Researcher: The target is UDP-N-acetylglucosamine kinase from Pseudomonadota.

Target sequence: MKPQLWVFAGPNGAGKSTLVDRYVAHRLPVVNPDNIAKTLPPELLDTQRVIHAGRSAVTARRTLLAEGISFAIETTLTGRSELDLMRAASAAGYKVNLVYIGLGDVSFSIGRVRSRVASGGHDVPLQDLLRRFSRSVGNLPTAMQLAERVLLFDNSSRRLQLIFSREKGRVKFRSSTMPQWVQDIL

Starting minibinder: MTAKEKEEAFYAKLREEYKELKKEFENFDPSKLDGLVMSWERMKRLIVYKILKELIALYDEKNQ

Computed backbone of the complex, before any changes:
């Protein structure tokens, strides 16, 4: 049996944080830079807080890999570091498990961000939002190739649909109805 | 409690939770979900079921 890496991925607002914080964190270690940032001194500048949290996350992930300890991460899947972690975990003999929760329409993602800002959340410039969304979907094929288990879900209408399931190199399920974000990928 | 005893107690709790999830999911066939939606709570339980199955199997192998 292999040690496990569980990657919980998807755009902001997709629901992955609730799954991870409520259901996963009690059963295996979770490395999440946002949670690390909350433990840092409150007087730090936001930019310093992000940098320190990111460095601590890299160190924690490296230690867990070296010890062969199963763990989880939460990511938007917009950066290279998460893909590099998945490669390193696979090379270290881990089973890599990917759970991706997508939102099917850019307009829907923009609306959820705008609603969060109106409720007191942070405002994200539209160009940055579109760039992050494009990166997330663009990285998904690579992440799927790096994972031994893949579960893709769609939450475009606040209802979950299982889109795709692959385990042990075999496709277990492929939905006959697919959102736009998966049509060029599957 | 020793570190080993704490670990054993932790996995005993995971086994009890796994038993309940197995009743719900052991006959789960994703092909029967085509066109269907899943509640967030059922999705969360499915994911926990898959995690616990792997964690318990790894623990048992290491402690045989």
């Amino acid at each position: 049996m292999k040690p496990q890496l569980w990657v919980f991925a998807g755009p902001n607002g997709a629901g992955k944080s609730t799954l991870v914080d409520r259901y996963v964190a009690h059963r295996l270690p979770v490395v999440n830079p946002d949670n690390i940032a909350k433990t840092l001194p409150p007087e730090l500048l936001d930019t310093q807080r992000v940098i320190h949290a990111g460095r601590s996350a890299v160190t924690a992930r490296r230690t867990l890999l070296a010890e062969g300890i199963s763990f989880a991460i939460e990511t938007t899947l917009t950066g290279r570091s998460e893909l590099d972690l998945m490669r390193a975990a696979s090379a270290a003999g881990y089973k890599v498990n990917l759970v991706y929760i997508g939102l099917g329409d850019v307009s829907f993602s923009i609306g959820r961000v705008r609603s969060r800002v109106a409720s007191g959340g942070h405002d994200v410039p539209l160009q940055d939002l579109l760039r992050r969304f494009s990166r997330s979907v663009g990285n998904l094929p690579t992440a799927m190739q790096l994972a031994e288990r893949v579960l893709l879900f769609d939450n475009s209408s606040r209802r979950l649909q299982l889109i795709f399931s692959r385990e042990k190199g075999r496709v277990k399920f492929r939905s006959s109805t697919m959102p736009q974000w998966v049509q060029d990928i599957l | 409690m020793t570190a080993k005893e704490k670990e054993e107690a932790f996995y005993a709790k995971l086994r009890e939770e796994y038993k309940e999830l197995k009743k719900e999911f052991e006959n789960f066939d994703p092909s029967k979900l085509d066109g269907l939606v899943m509640s967030w709570e059922r999705m969360k339980r499915l994911i926990v079921y898959k995690i616990l199955k792997e964690l318990i199997a790894l623990y048992d192998e290491k402690n045989q």

Modeller: All structures and binding effects here are computed predictions, with no experimental test behind them.

Researcher: The first round is Ile51Gln, in the binder's second helix. Ile51 rests against target Trp6, Val24 and Leu28. What happens?

Modeller: The variant is a far poorer predicted binder and cannot be placed reliably on the target. A polar amide is probably costly to bury among those hydrophobic side chains.

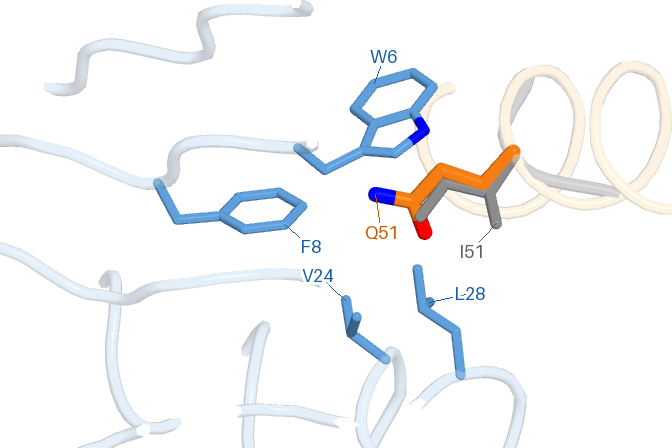
Ile51Gln overlaid on the parent's pose, with the old side chain gray, the new one orange, and target Trp6, Phe8, Val24 and Leu28 blue. Only one of the repeated predictions is pictured each time, with dashes for its possible hydrogen bonds; the text follows the consensus of the predictions, so the two can differ.

Researcher: What about Ile51Tyr, facing the same three target residues?

Modeller: That is expected to reduce affinity sharply, again with no dependable binding geometry. The patch seems to suit a compact aliphatic group better than a large ring with a hydroxyl.

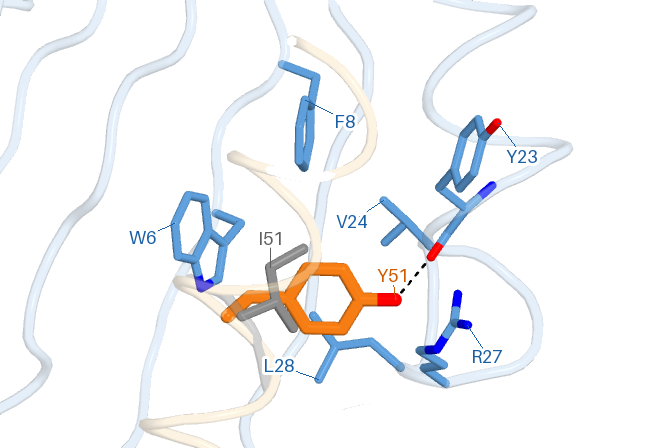
Ile51Tyr with target Trp6, Tyr23, Val24 and Leu28.

Researcher: Next is Asp34Ser+Leu36Met+Glu54Arg. In the binder's loop, Asp34 touches target Phe173 and hydrogen-bonds to Ser175 and Ser176, while Leu36 grazes target Gln161. Glu54, in the second helix, forms salt bridges with target Lys95 and Arg149.

Modeller: Predicted binding is much poorer. Ser34 has no steady contact, and Arg54 sits near the target's positive Lys95, Arg149 and Lys168. Met36 gains a backbone hydrogen bond with target Leu162, but repulsion and lost anchoring plausibly outweigh it. The individual effects cannot be separated.

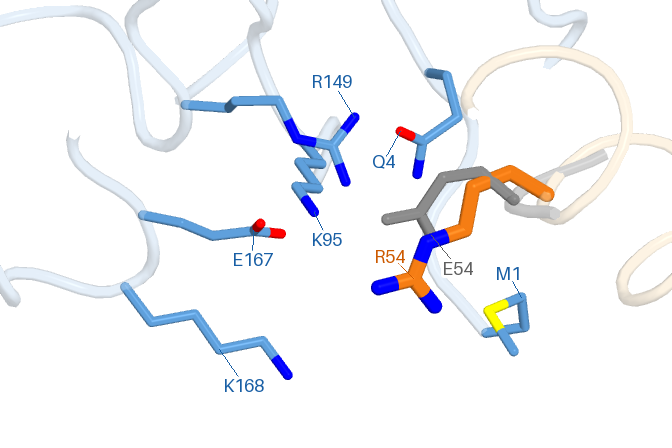
Glu54Arg with target Gln4, Lys95, Arg149 and Lys168.

Researcher: And Glu41Gly+Ile47Met+Val48Ala, all in the second helix? Glu41 hydrogen-bonds to target Tyr23, Ile47 contacts target Phe8, Leu19 and Val99, and Val48 meets target Tyr23 and Arg27.

Modeller: Together they make a far poorer predicted binder, whose placement is uncertain. Glycine may loosen the helix while the other two disturb its hydrophobic fit.

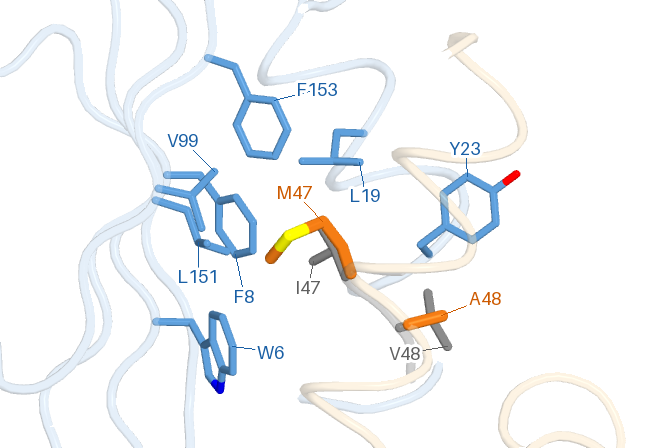
Ile47Met and Val48Ala with target Phe8, Leu19, Tyr23 and Val99.

Researcher: How does Ile47Arg fare, at that contact with target Phe8, Leu19 and Val99?

Modeller: A large loss of affinity is expected, and no trustworthy pose emerges. The likely cause is a long, charged side chain entering a nonpolar site.

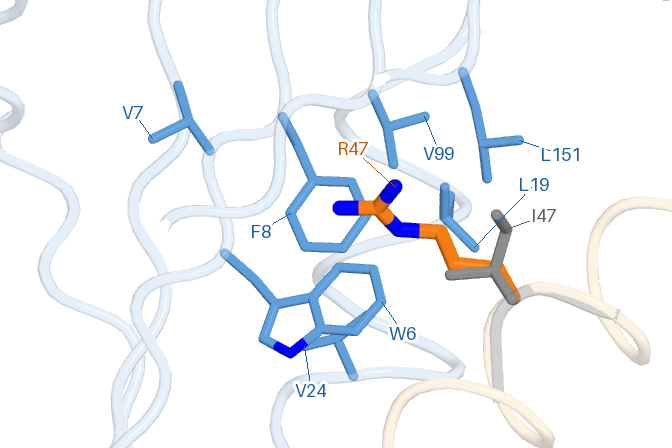
Ile47Arg overlaid on the parent's pose, with target Phe8, Leu19 and Val99.

Researcher: Asp34Leu changes only the loop residue beside target Phe173, Ser175 and Ser176. What follows?

Modeller: It is a much poorer predicted binder. Leu34 makes no lasting contact, although binder Pro30 picks up target Leu162. Leucine's side chain cannot form hydrogen bonds, so the loop probably loses a polar anchor with nothing to replace it.

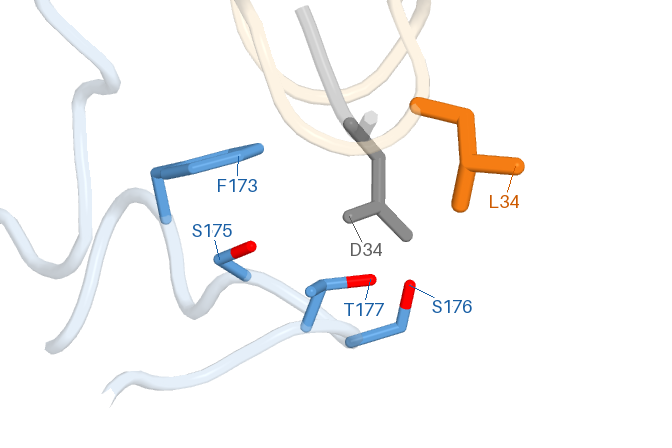
Asp34Leu with target Phe173, Ser175 and Ser176.

Researcher: What of Glu54Thr? The glutamate touches target Gln4 and pairs with Lys95 and Arg149.

Modeller: It is expected to reduce affinity, though less severely than the earlier mutations. Thr54 still reaches Gln4, but the salt bridges go, as do links from binder Lys50 to target Glu167 and binder Asp34 to target Ser176. This basic patch appears to prefer a negative partner.

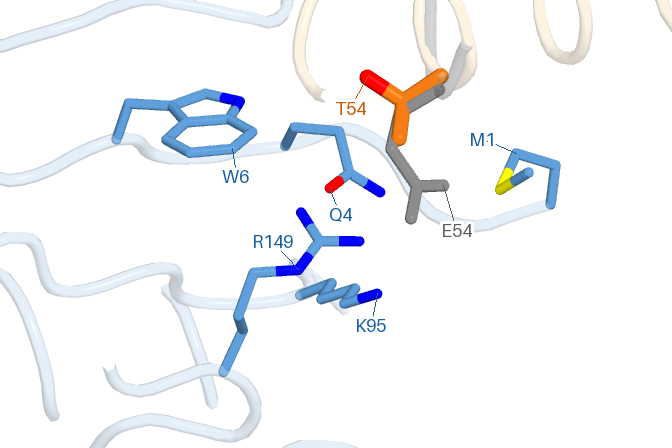
Glu54Thr with target Gln4, Lys95 and Arg149.

Researcher: Then comes Met43Tyr, in the second helix, where methionine lies against target Leu19, Phe153 and Leu160.

Modeller: Predicted affinity falls steeply. With no reliable pose, there are no contacts to explain it; perhaps tyrosine's shape or hydroxyl fits badly where flexible methionine can adapt.

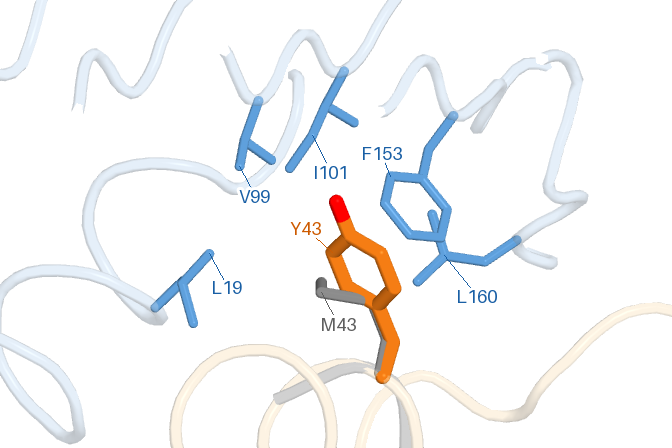
Met43Tyr overlaid on the parent's pose, with target Leu19, Phe153 and Leu160.

Researcher: And Trp40Phe, early in that helix? The tryptophan touches target Gly15, Ile101, Asn155 and Leu160.

Modeller: Predicted binding is about the same, so the parent sequence stays. Phe40 retains Gly15 and Leu160, suggesting that the larger ring's extra reach adds little.

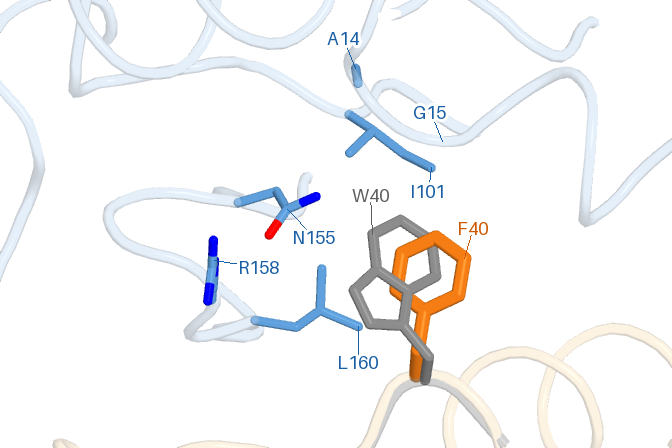
Trp40Phe with target Gly15, Ile101, Asn155 and Leu160.

Researcher: The next round is Glu17Val+Leu55Phe+Leu58Gln. Glu17, in the first helix, forms a salt bridge with target Arg27. In the second, Leu55 meets target Leu28, and Leu58 covers target Met1, Lys2 and Pro3.

Modeller: This is a far poorer predicted binder, without a convincing position on the target. Removing the charge pair, crowding position 55 or making position 58 polar could each contribute.

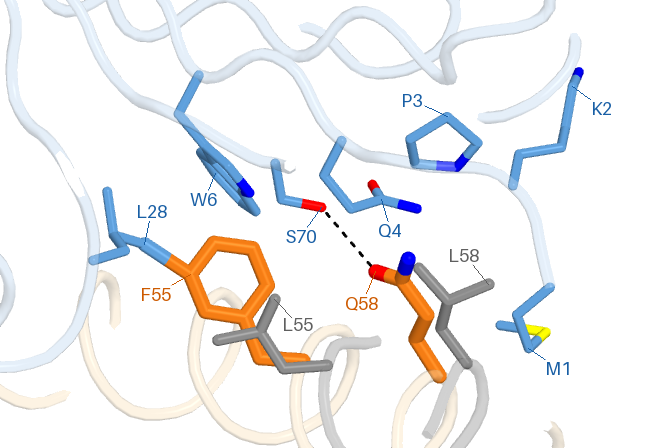
Leu58Gln and Leu55Phe with target Met1, Lys2, Pro3 and Leu28.

Researcher: What does Leu55Met do at that contact with target Leu28?

Modeller: Expected affinity is essentially unchanged, and the mutation is not kept. Met55 touches target Arg27 as well as Leu28, so a flexible hydrophobic substitute seems acceptable.

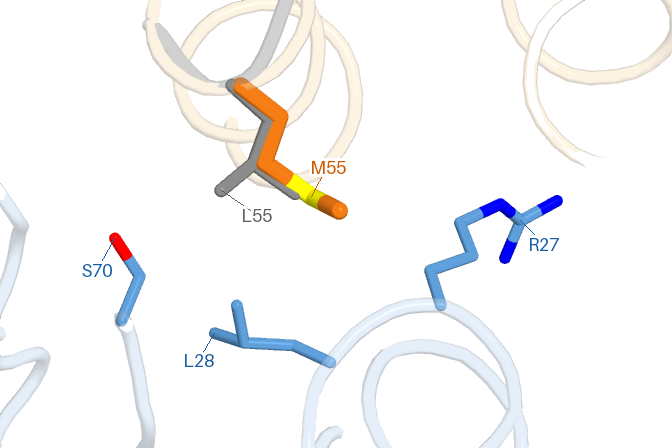
Leu55Met with target Arg27, Leu28 and Ser70.

Researcher: How about Phe10Leu+Ile51Ala+Leu52Glu? Phe10 in the first helix and Leu52 in the second both lean on target Arg27, and Ile51 occupies the patch around target Trp6.

Modeller: The combination is expected to reduce affinity greatly, and its binding mode is unresolved. Alanine may underfill the patch, consistent with the sensitivity of position 51, but the other mutations may share the blame.

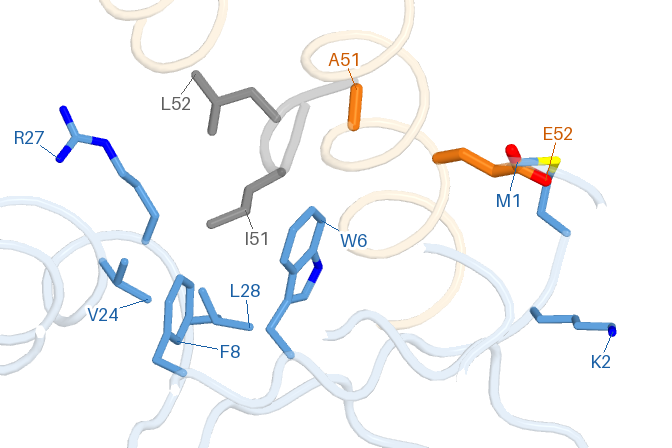
Ile51Ala and Leu52Glu overlaid on the parent's pose, with target Trp6, Val24, Arg27 and Leu28.

Researcher: Now Trp40Lys+Met43Trp+Lys50Glu, in the second helix. Trp40 and Met43 both contact target Leu160. Lys50 lies against target Trp6, Leu151 and the like-charged Arg149, and pairs with Glu167.

Modeller: It comes out about level in predicted binding, so the parent sequence remains. Lys40 hydrogen-bonds to target Asn155 and the Ser157 backbone. Trp43 contacts target Phe153 and Leu162 and bonds to the Leu160 backbone, while Glu50 pairs with target Arg149. However, binder Met38 loses its backbone bond to Leu160, and binder Glu54 nears the target's negative Glu167. Gains and losses may cancel. In this company, position 43 can accommodate a large ring.

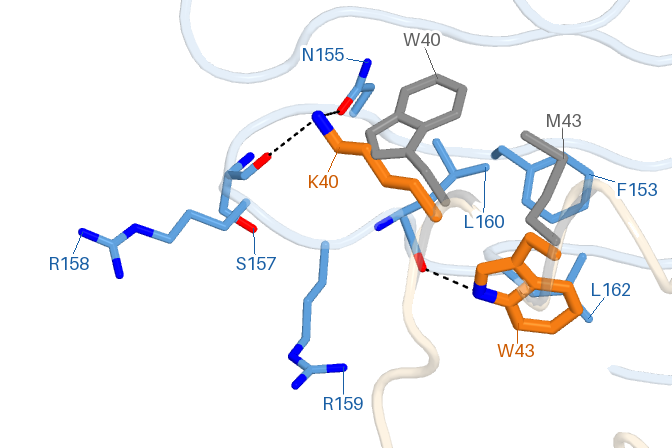
Trp40Lys and Met43Trp with target Phe153, Asn155, Ser157 and Leu160.

Researcher: What about Phe10His+Leu36Gly+Val48Leu? Phe10 rests on target Arg27, loop residue Leu36 just brushes target Gln161, and Val48 contacts target Tyr23 and Arg27.

Modeller: This is a better predicted binder and becomes the parent sequence. Gly36 forms a backbone hydrogen bond with target Leu162, and the backbone of binder Gly35 bonds to target Gln161 and Ser175, while Asp34 gives up its bonds to target Ser176. Leu48 lies against Arg27, and His10 only skims target His26 and Arg27. Glycine may let the loop settle along the target's strand and find new anchors, though no mutation is tested alone.

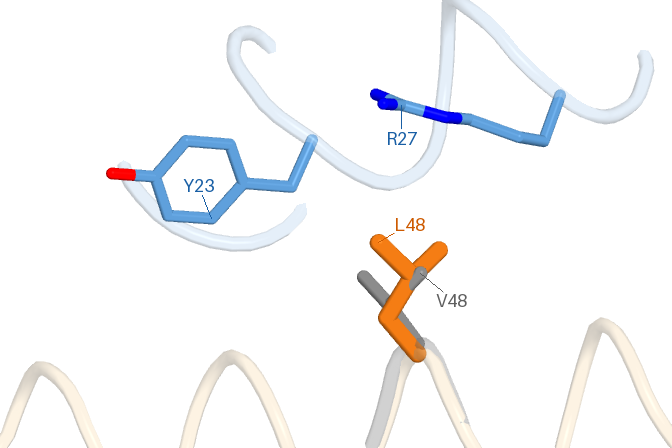
Val48Leu with target Tyr23 and Arg27.

Researcher: On that parent sequence, Leu52His replaces a second-helix leucine touching target Arg27. How does it compare?

Modeller: It is expected to enhance affinity and is carried forward. His52 keeps the contact and adds a hydrogen bond to Arg27. Binder His10 now rests on that arginine and bonds to its backbone, and binder Met38 packs against target Leu160, although Trp40 leaves target Ala14, Gly15 and Ile101. Histidine probably suits arginine by offering both a flat surface and a hydrogen-bond acceptor.

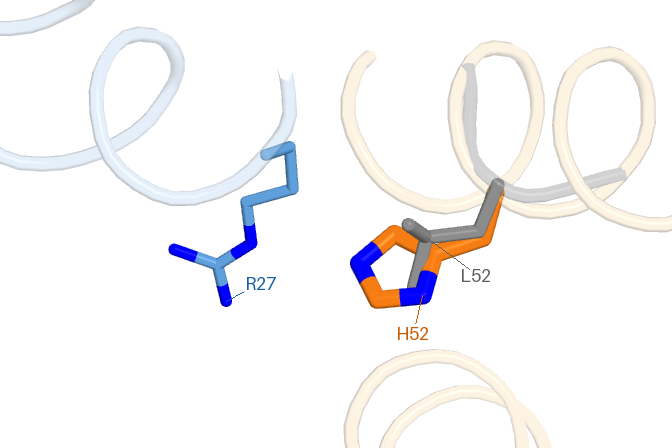
Leu52His with target Arg27.

Researcher: And Ser31Glu, in the loop, where serine scarcely reaches target Phe173?

Modeller: Predicted affinity hardly moves, so serine stays. Glu31 does lie against Phe173, but that contact apparently brings little net benefit.

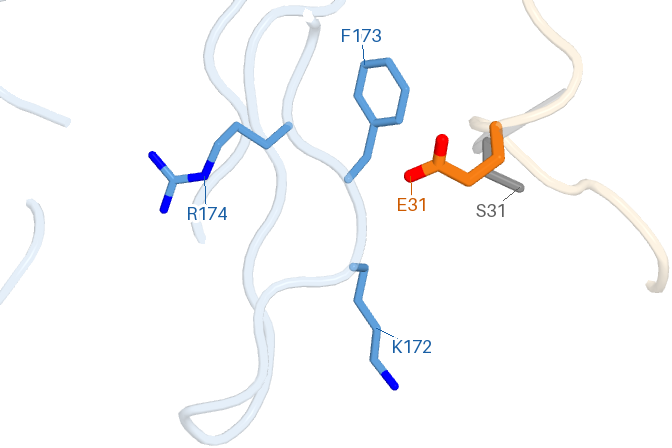
Ser31Glu with target Lys172, Phe173 and Arg174.

Researcher: Which design is best overall?

Modeller: The one carrying Phe10His+Leu36Gly+Val48Leu+Leu52His, a far better predicted binder than the start, with a confidently modelled interface.

Its sequence: MTAKEKEEAHYAKLREEYKELKKEFENFDPSKLDGGVMSWERMKRLILYKIHKELIALYDEKNQ

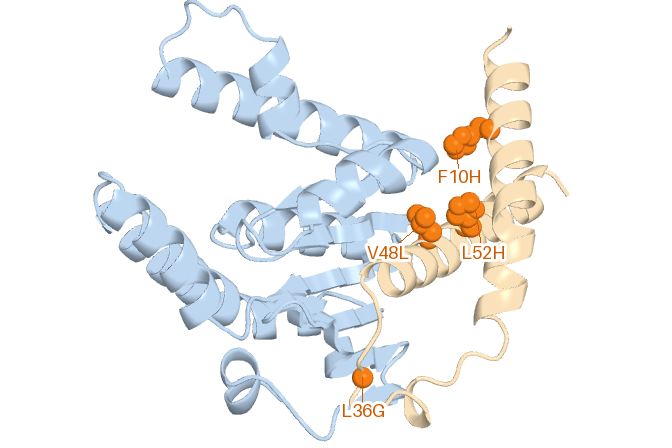
The whole final complex, with the target pale blue, the binder pale orange and side chains that differ from the start as orange spheres.

Researcher: So what does this target want from a binder?

Modeller: The predictions favor a helix with an aliphatic center: Ile47 and Ile51 against the target's Trp6, Phe8, Val24 and Val99, with Met43 beside target Phe153 and Leu160. They favor an acidic residue at binder position 54, facing target Lys95 and Arg149. Around target Arg27, they prefer histidine to leucine at binder position 52, accompanied in the best design by His10, Glu17 and Leu48. The loop appears to need hydrogen-bond anchors, supplied there by the backbones of Gly35, Gly36 and Met38 along target Leu160 to Leu162.

Binder positions 31, 40 and 55 tolerate some substitution. The predictions argue against glutamine or tyrosine at 51, arginine at 47, tyrosine at 43, losing the negative charge at 54, and removing the loop's hydrogen bonds without supplying others.